Substitutions in an antibody Fv against a Fis family regulatory protein

A helical surface that mixes acidic side chains, small hydrophobic groups and an exposed loop requires a binder to pair charges and cover nonpolar atoms without crowding the backbone. The target here, a Fis family bacterial regulatory protein from Propionibacteriaceae, presents such a surface to an antibody Fv. All structures and binding outcomes below are computed, and none is measured.

Target sequence: MSNTPRQQAAAEVRAAIARSGANHQDVADALGISRRGLTRKLGGERPFTVDEFVKVAAITSTDAGSLLNAAYGISGEQVA

Starting Fv: VH: QVQLQESGPGLVKPSETLSLTCSVSGASLSGRYSIWIRQPAGKGLEWIGRFHLLLPTVYNPSLRSRVTMSVDTSKNQFSLKLTSVTAADTAVYYCARNELIRGHGYTIVYWGQGTLVTVSS VL: DIQMTQSPATLSASVGDRVSITCRASQSVESWLAWYQQKPGKAPKLLIYKANNLQSGVPSRFSGSGSGSEFTLTISSLQPDDFAIYYCQQNDGTPKTFGQGTKVEIK

Predicted starting complex, target first:
């Protein structure tokens, strides 16, 4: 598990993709970026934007708020 | 139970526009991909494109200049338009839908029964 | 486009036979491959997804194997209900391309 917010975000996106069974090309198409661009974001070289998090949540049928909370290290805390 | 049903004219004249609608019951269009596939008589299957309410539509590059997909959420229907048709567009057209349970991803799980569209003078 | 090539094009077999159909991709599709069965006048029916996962309700005599660019659908003991056309489809690239089909018919 990464110690940086960007690395934590990449790990959570990778986990969401794995759970859904979506492949990297399908995710790249959904985000409107190249497959190589997605690989760089999944590896932590580039950040995901907020819009990209929303799209990842849509393609993986994941709650967007839960994905963002997990990605930035906000563990177990109730969001009002 | 999720069910899909294609509808539209069975005969289209060359150079005109083919229009089909898929009615979905048993599930909302949201959260999944709505897909069009076609199959010429006695031949293989061709993926046309996919639509998602919240994501960019993706088309087969070979058809992109002639194809448009759209949705009517109030009727739980999605549609296909293919312009400037020729005899090569004669095929059975299927609407389809994926499922995300058990890691299916974009694998098509649900198919309509298919509708034949013939392009002829 | 990723080209999907099936072999054989036609397979003549008897009830009880073990049969295999091969699907080759023009580039690696990892494990993103599905197998479909289609009977005359019917829509395709999903058999196998993600190379080797059996779809719910499909008999266990069907199995899938392979990864990368070569995949196999195997029917361990052919039944009368299995005479149909079989298609592979890659789900890795865009467009999602199908093989040309393999007809399994009565010998």
């Amino acid at each position: 598990m990464s110690n940086t917010p960007r690395q934590q975000a990449a790990a959570e996106v990778r986990a969401a993709i794995a759970r859904s069974g979506a492949n990297h090309q399908d995710v790249a198409d959904a985000l409107g970026i190249s497959r190589r661009g997605l690989t760089r974001k999944l590896g932590g070289e580039r950040p995901f934007t907020v819009d990209e998090f929303v799209k990842v949540a849509a393609i993986t049928s994941t709650d967007a708020g839960s994905l963002l909370n997990a990605a930035y290290g906000i563990s177990g805390e109730q969001v009002a | 139970q999720v069910q899909l049903q294609e509808s539209g004219p069975g005969l289209v004249k060359p150079s005109e526009t083919l229009s089909l609608t898929c009615s979905v019951s048993g599930a909302s269009l949201s959260g999944r991909y709505s897909i069009w596939i076609r199959q010429p008589a006695g031949k293989g299957l061709e993926w046309i494109g996919r639509f998602h309410l919240l994501l960019p539509t993706v088309y087969n590059p070979s058809l992109r200049s002639r194809v448009t997909m759209s949705v009517d959420t109030s009727k739980n229907q999605f549609s296909l338009k293919l312009t400037s048709v020729t005899a090569a567009d004669t095929a059975v057209y299927y609407c389809a839908r994926n499922e995300l349970i058990r890691g299916h991803g974009y694998t098509i799980v649900y198919w309509g029964q298919g509708t034949l569209v013939t392009v002829s003078s | 486009d990723i080209q999907m090539t099936q072999s054989p094009a036609t397979l003549s077999a008897s009830v009880g036979d073990r049969v295999s159909i091969t699907c080759r991709a023009s580039q690696s599709v990892e494990s993103w491959l599905a197998w479909y069965q289609q009977k005359p006048g019917k829509a395709p029916k999903l058999l196998i997804y993600k190379a080797n996962n059996l779809q719910s309700g499909v008999p266990s005599r069907f199995s899938g194997s392979g990864s990368g660019s070569e995949f196999t659908l195997t029917i361990s003991s052919l039944q009368p209900d299995d005479f149909a056309i079989y298609y592979c489809q890659q789900n890795d690239g865009t467009p999602k391309t199908f093989g040309q089909g393999t007809k399994v018919e009565i010998k």

Numbering is sequential along each chain. Binder residues are labelled VH or VL, and all others belong to the target. Each variant is compared with the parent sequence, the best design up to that point.

The first variant combines VH p.Arg102Gln and p.His104Lys in CDR-H3. VH Arg102 has no steady target contact, and VH His104 grazes target Ser20. Predicted affinity is higher, and both substitutions enter the parent sequence. The contacts at both positions are unchanged and do not explain the gain.

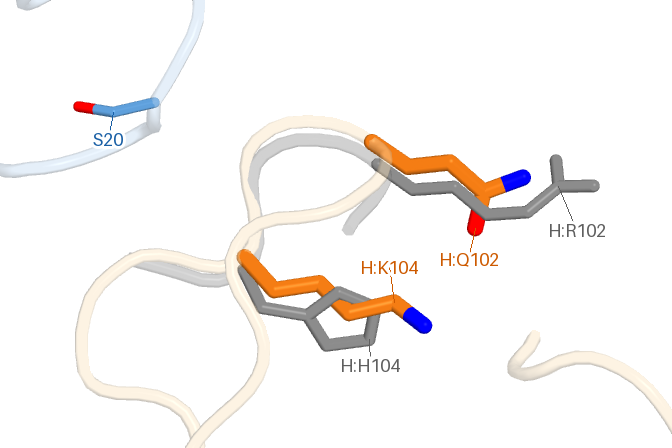
VH p.His104Lys and p.Arg102Gln with target Ser20, showing old side chains in gray, new ones in orange and target residues in blue. Throughout, dashed lines are the polar contacts of just the one model drawn; the text follows the consensus of the predictions, so the two can differ.

VL p.Glu30Tyr replaces a CDR-L1 glutamate that lightly touches target Arg35. The variant is far less likely to bind, by the model, and is dropped. It cannot be placed reliably on the target, so lost charge complementarity and added bulk are only possible causes.

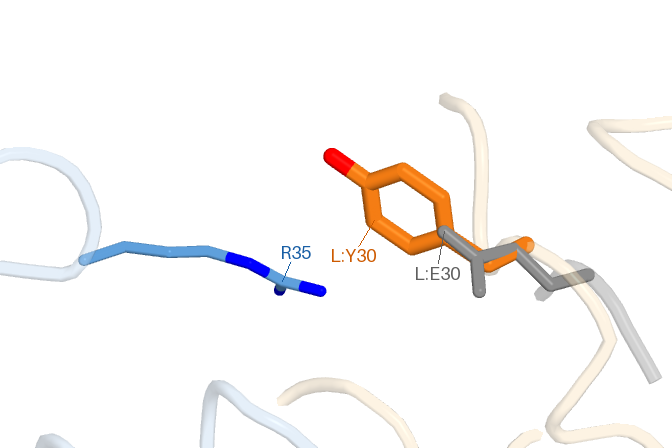
VL p.Glu30Tyr with target Arg35.

VH p.Tyr106Leu changes a CDR-H3 ring that rests against target Asp26. Predicted binding is much stronger, and the leucine is retained. It contacts both Asp26 and Ile59, while VH Arg50 gains salt bridges to Asp26 and Asp29. The smaller aliphatic side chain probably fits against Ile59 while leaving room for these charges to pair.

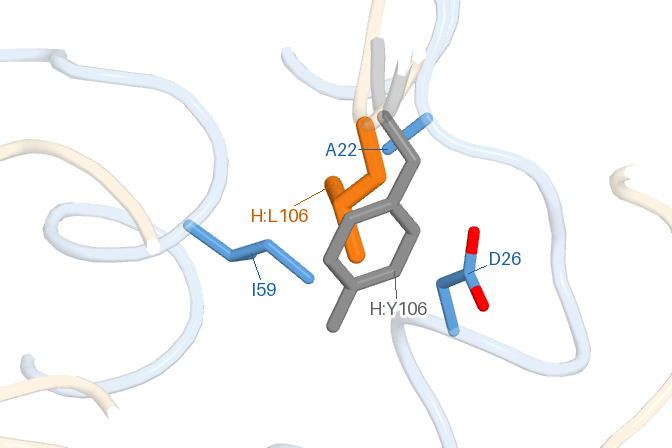
VH p.Tyr106Leu with target Ala22, Asp26 and Ile59.

In CDR-H2, VH p.Arg50Phe and p.His52Arg replace that bridging arginine and a histidine at the margin of target Ala58. The pair scores far below the parent sequence and is discarded. VH Phe50 only brushes Asp29, VH Arg52 hydrogen-bonds to the Ala58 backbone, and neighboring contacts with Ala58, Ile59 and Ser61 disappear. Losing the salt bridges is a plausible cause, although neither substitution is tested alone.

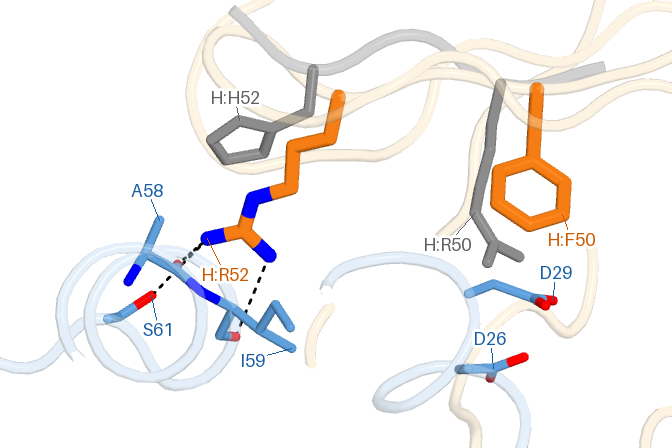
VH p.His52Arg and p.Arg50Phe with target Asp26, Asp29, Ala58, Ile59 and Ser61.

The next variant joins VH p.Ser34Trp with VL p.Asp92Gln. The CDR-H1 serine has no stable contact, whereas the CDR-L3 aspartate forms a salt bridge and a backbone hydrogen bond with target Arg35. Predicted affinity is lower, and neither is kept. VH Trp34 also stays clear of the target, VL Gln92 skims Asn23, Gln25 and Arg35, and VH Arg32 loses its hydrogen bond to Ser61. This variant alone cannot apportion the loss.

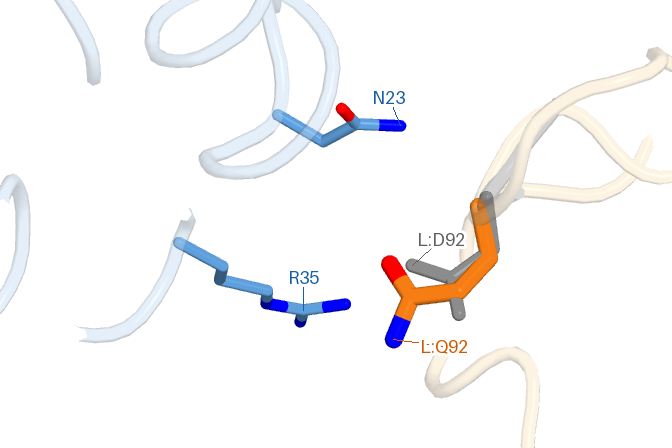
VL p.Asp92Gln with target Asn23 and Arg35.

VH p.Leu55Phe enlarges a CDR-H2 residue nestled among target Ala30, Lys55, Ala58 and Ile59. It is predicted to weaken binding, so leucine stays. The ring reaches the same residues, but VH Leu54 leaves Ala58 and VH Arg32 releases Ser61, suggesting that the extra bulk displaces its neighbors.

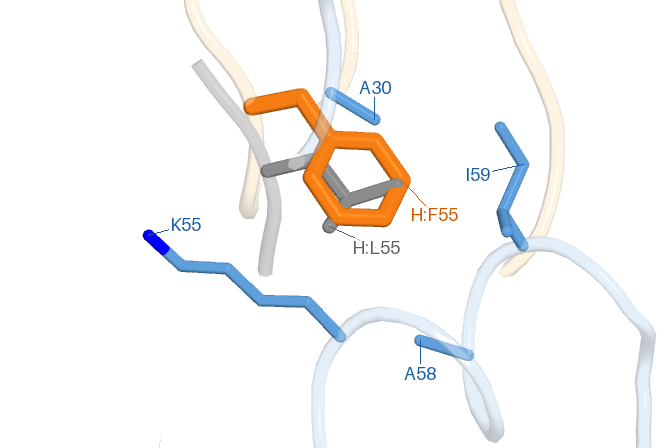
VH p.Leu55Phe with target Ala30, Lys55, Ala58 and Ile59.

VL p.Asp92Gln alone again replaces the partner of target Arg35. Predicted binding is about the same, and the parent sequence stands. The glutamine makes only glancing contacts, so the salt bridge appears dispensable. The earlier paired loss therefore points to VH Trp34, by itself or in combination.

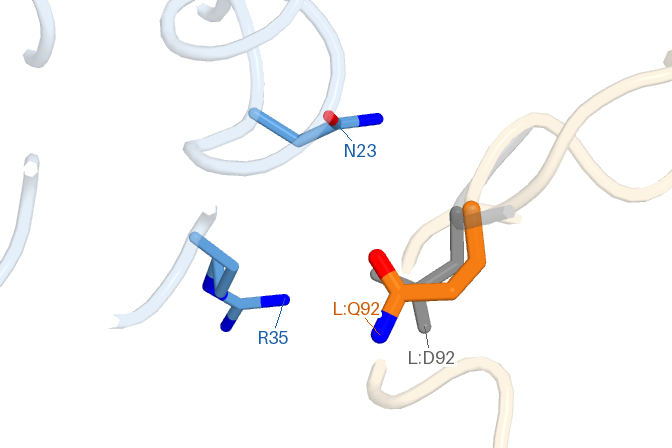
VL p.Asp92Gln with target Asn23 and Arg35.

VH p.Leu55Tyr is combined with VL p.Trp32Ser. The leucine occupies the patch around target Ala58, and the CDR-L1 tryptophan covers Gly21 and Asn23. Predicted affinity is far lower, and both are rejected. VH Tyr55 hydrogen-bonds to the backbone of Lys55 and Ile59, but packing on Ala58 is lost, and VL Ser32 scarcely reaches Asn23. Crowding at the helix and reduced coverage of the loop may both contribute.

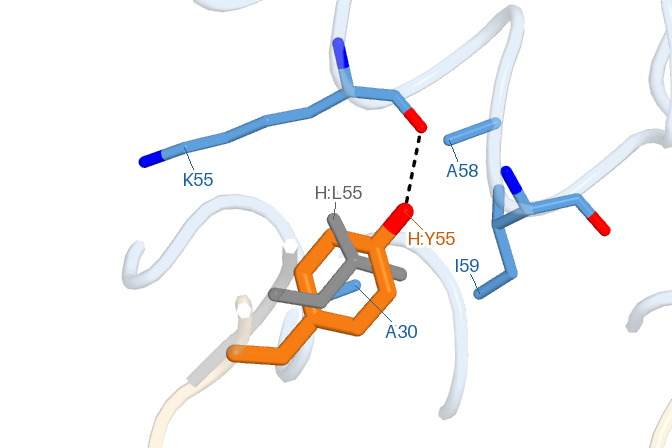
VH p.Leu55Tyr with target Ala30, Lys55, Ala58 and Ile59.

VH p.Gln102Tyr and p.Leu106Tyr alter a glutamine without steady contacts and the leucine lying against target Asp26 and Ile59. By the model, this variant is much less likely to bind, and it is set aside. VH Tyr102 finds no lasting partner. VH Tyr106 contacts Ala22 and Asp26 and hydrogen-bonds to the Ile59 backbone, while VH Arg50 loses its bridge to Asp29. This fits the earlier preference for leucine, although VH Tyr102 may share the cost.

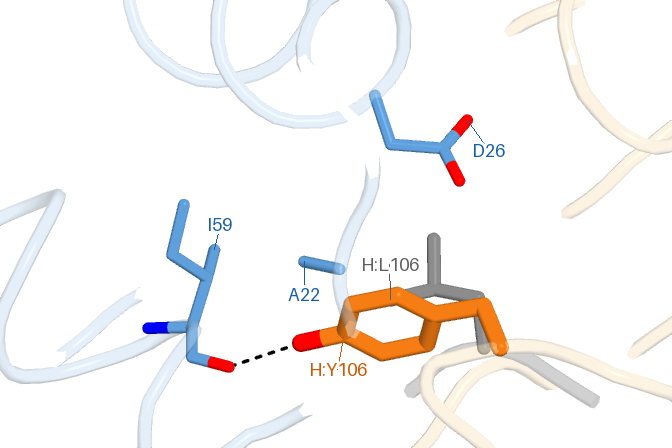
VH p.Leu106Tyr with target Ala22, Asp26 and Ile59.

VH p.Val58Lys and VL p.Gly93Ser change residues at the fringes of target Asp29 and Gln25, respectively. The variant scores above the parent sequence and replaces it. Both new side chains remain peripheral. VH Leu100 gains contact with Thr60, VL Asp92 trades its Arg35 salt bridge for a backbone hydrogen bond to Asn23, and VL Thr94 loses its bond to Asp29. A lysine near Asp29 may help electrostatically, but neither substitution can be credited separately.

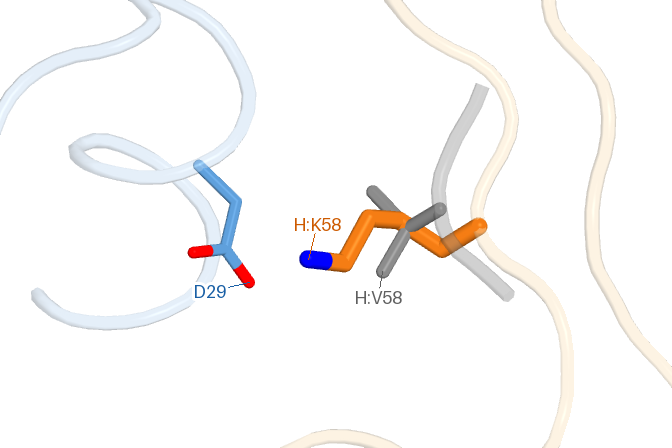
VH p.Val58Lys with target Asp29.

In this new background, VL p.Asp92Gln replaces an aspartate with a backbone hydrogen bond to target Asn23. Predicted affinity is essentially unchanged, and aspartate stays. The bond persists, and VH Lys58 settles against Asp29. A main-chain interaction plausibly accepts either side chain.

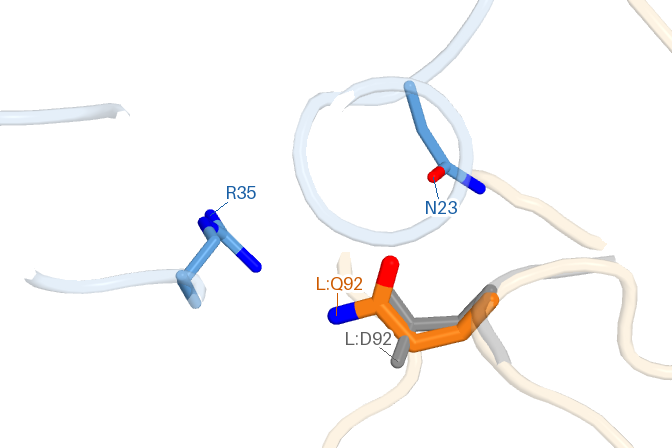
VL p.Asp92Gln with target Asn23 and Arg35.

VH p.Gly105Asp adds a side chain where the CDR-H3 backbone hydrogen-bonds to the backbone of target Ser20. It is predicted to weaken binding greatly and is not adopted. No dependable pose emerges, but so close an approach probably leaves little room for a carboxylate.

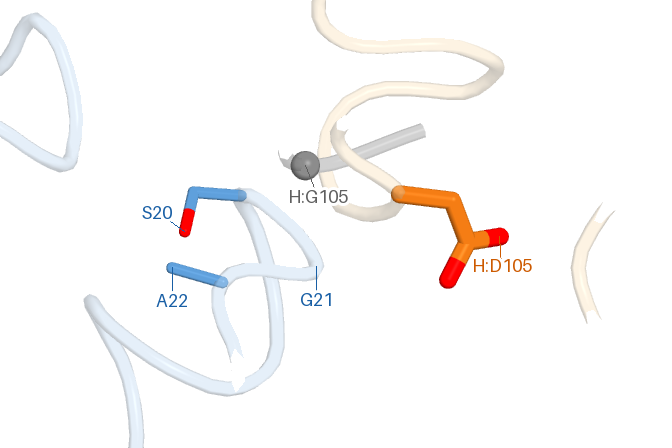
VH p.Gly105Asp, laid onto the parent sequence's pose, with target Ser20, Gly21 and Ala22.

VL p.Asn91Arg changes a CDR-L3 residue with a backbone hydrogen bond to target Asn23. Predicted binding is weaker, so asparagine remains. The bond survives, and the contacts do not account for the decline.

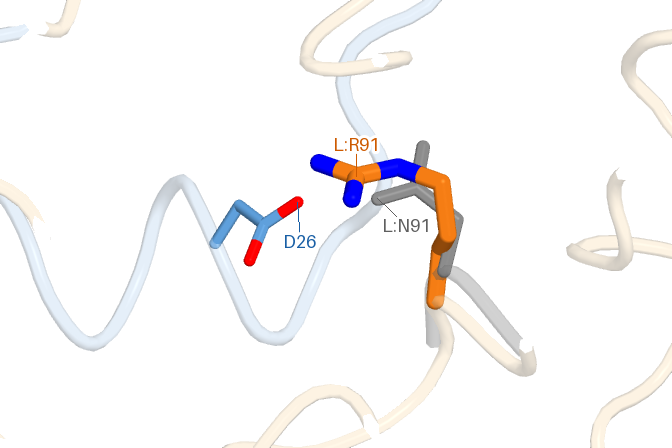
VL p.Asn91Arg with target Asp26.

VH p.Ser34Trp is then paired with VL p.Asn91Arg, replacing the noncontacting serine and the same partner of target Asn23. The combination scores below the parent sequence and is dropped. VL Arg91 keeps its bond, VH Trp34 makes no steady contact, and VH Lys58 gains a salt bridge to Asp29. However, VH Leu54, VH Leu100 and VL Asp92 lose their contacts with Ala58, Thr60 and Asn23, respectively, suggesting that the added bulk shifts the loops.

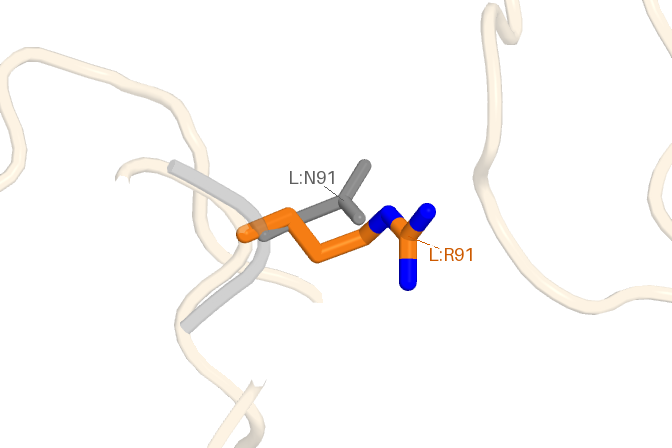
VL p.Asn91Arg, with no target residue close enough to be drawn.

VL p.Trp32Glu and p.Lys96Tyr replace the ring covering target Gly21 and Asn23 and a CDR-L3 lysine that forms a salt bridge with Asp26. Predicted affinity is much lower, and the parent sequence is kept. VL Glu32 and VL Tyr96 only graze Asn23 and Asp26, respectively, and VH Arg50 loses its bridge to Asp29. Poorer loop coverage and lost charge pairing are both likely contributors.

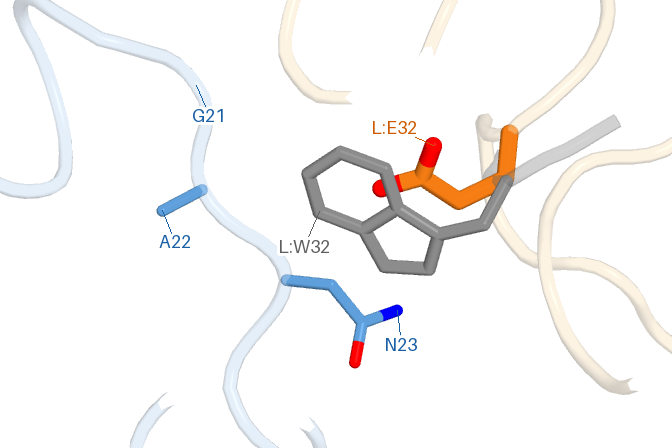
VL p.Trp32Glu with target Gly21, Ala22 and Asn23.

The best design carries VH p.Val58Lys, p.Arg102Gln, p.His104Lys and p.Tyr106Leu with VL p.Gly93Ser. Its predicted binding is far stronger than that of the starting Fv, and its interface is modelled with confidence.

Final Fv: VH: QVQLQESGPGLVKPSETLSLTCSVSGASLSGRYSIWIRQPAGKGLEWIGRFHLLLPTKYNPSLRSRVTMSVDTSKNQFSLKLTSVTAADTAVYYCARNELIQGKGLTIVYWGQGTLVTVSS VL: DIQMTQSPATLSASVGDRVSITCRASQSVESWLAWYQQKPGKAPKLLIYKANNLQSGVPSRFSGSGSGSEFTLTISSLQPDDFAIYYCQQNDSTPKTFGQGTKVEIK

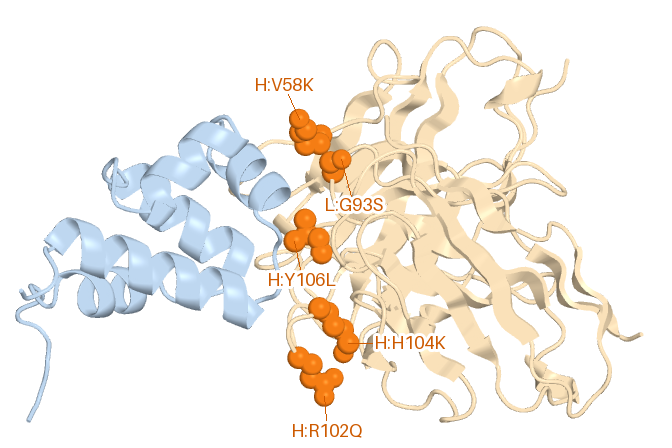
The final complex, with the target in pale blue, the binder in pale orange and side chains that differ from the start as orange spheres.

The predictions favor positive side chains at VH 50 and VL 96 facing target Asp26 and Asp29, and leucine at VH 55 and VH 106 against the hydrophobic surface around Ile59. The Ser20 to Asn23 segment appears to suit glycine at VH 105, asparagine at VL 91 and a broad ring at VL 32. Support for VH Arg50, VL Lys96 and VL Trp32 comes from paired substitutions and is less direct. VL 92 accepts aspartate or glutamine and seems not to need a salt bridge to Arg35. The model disfavors aromatic rings at VH 55, VH 106 and VL 30, aspartate at VH 105, arginine at VL 91 and probably tryptophan at VH 34.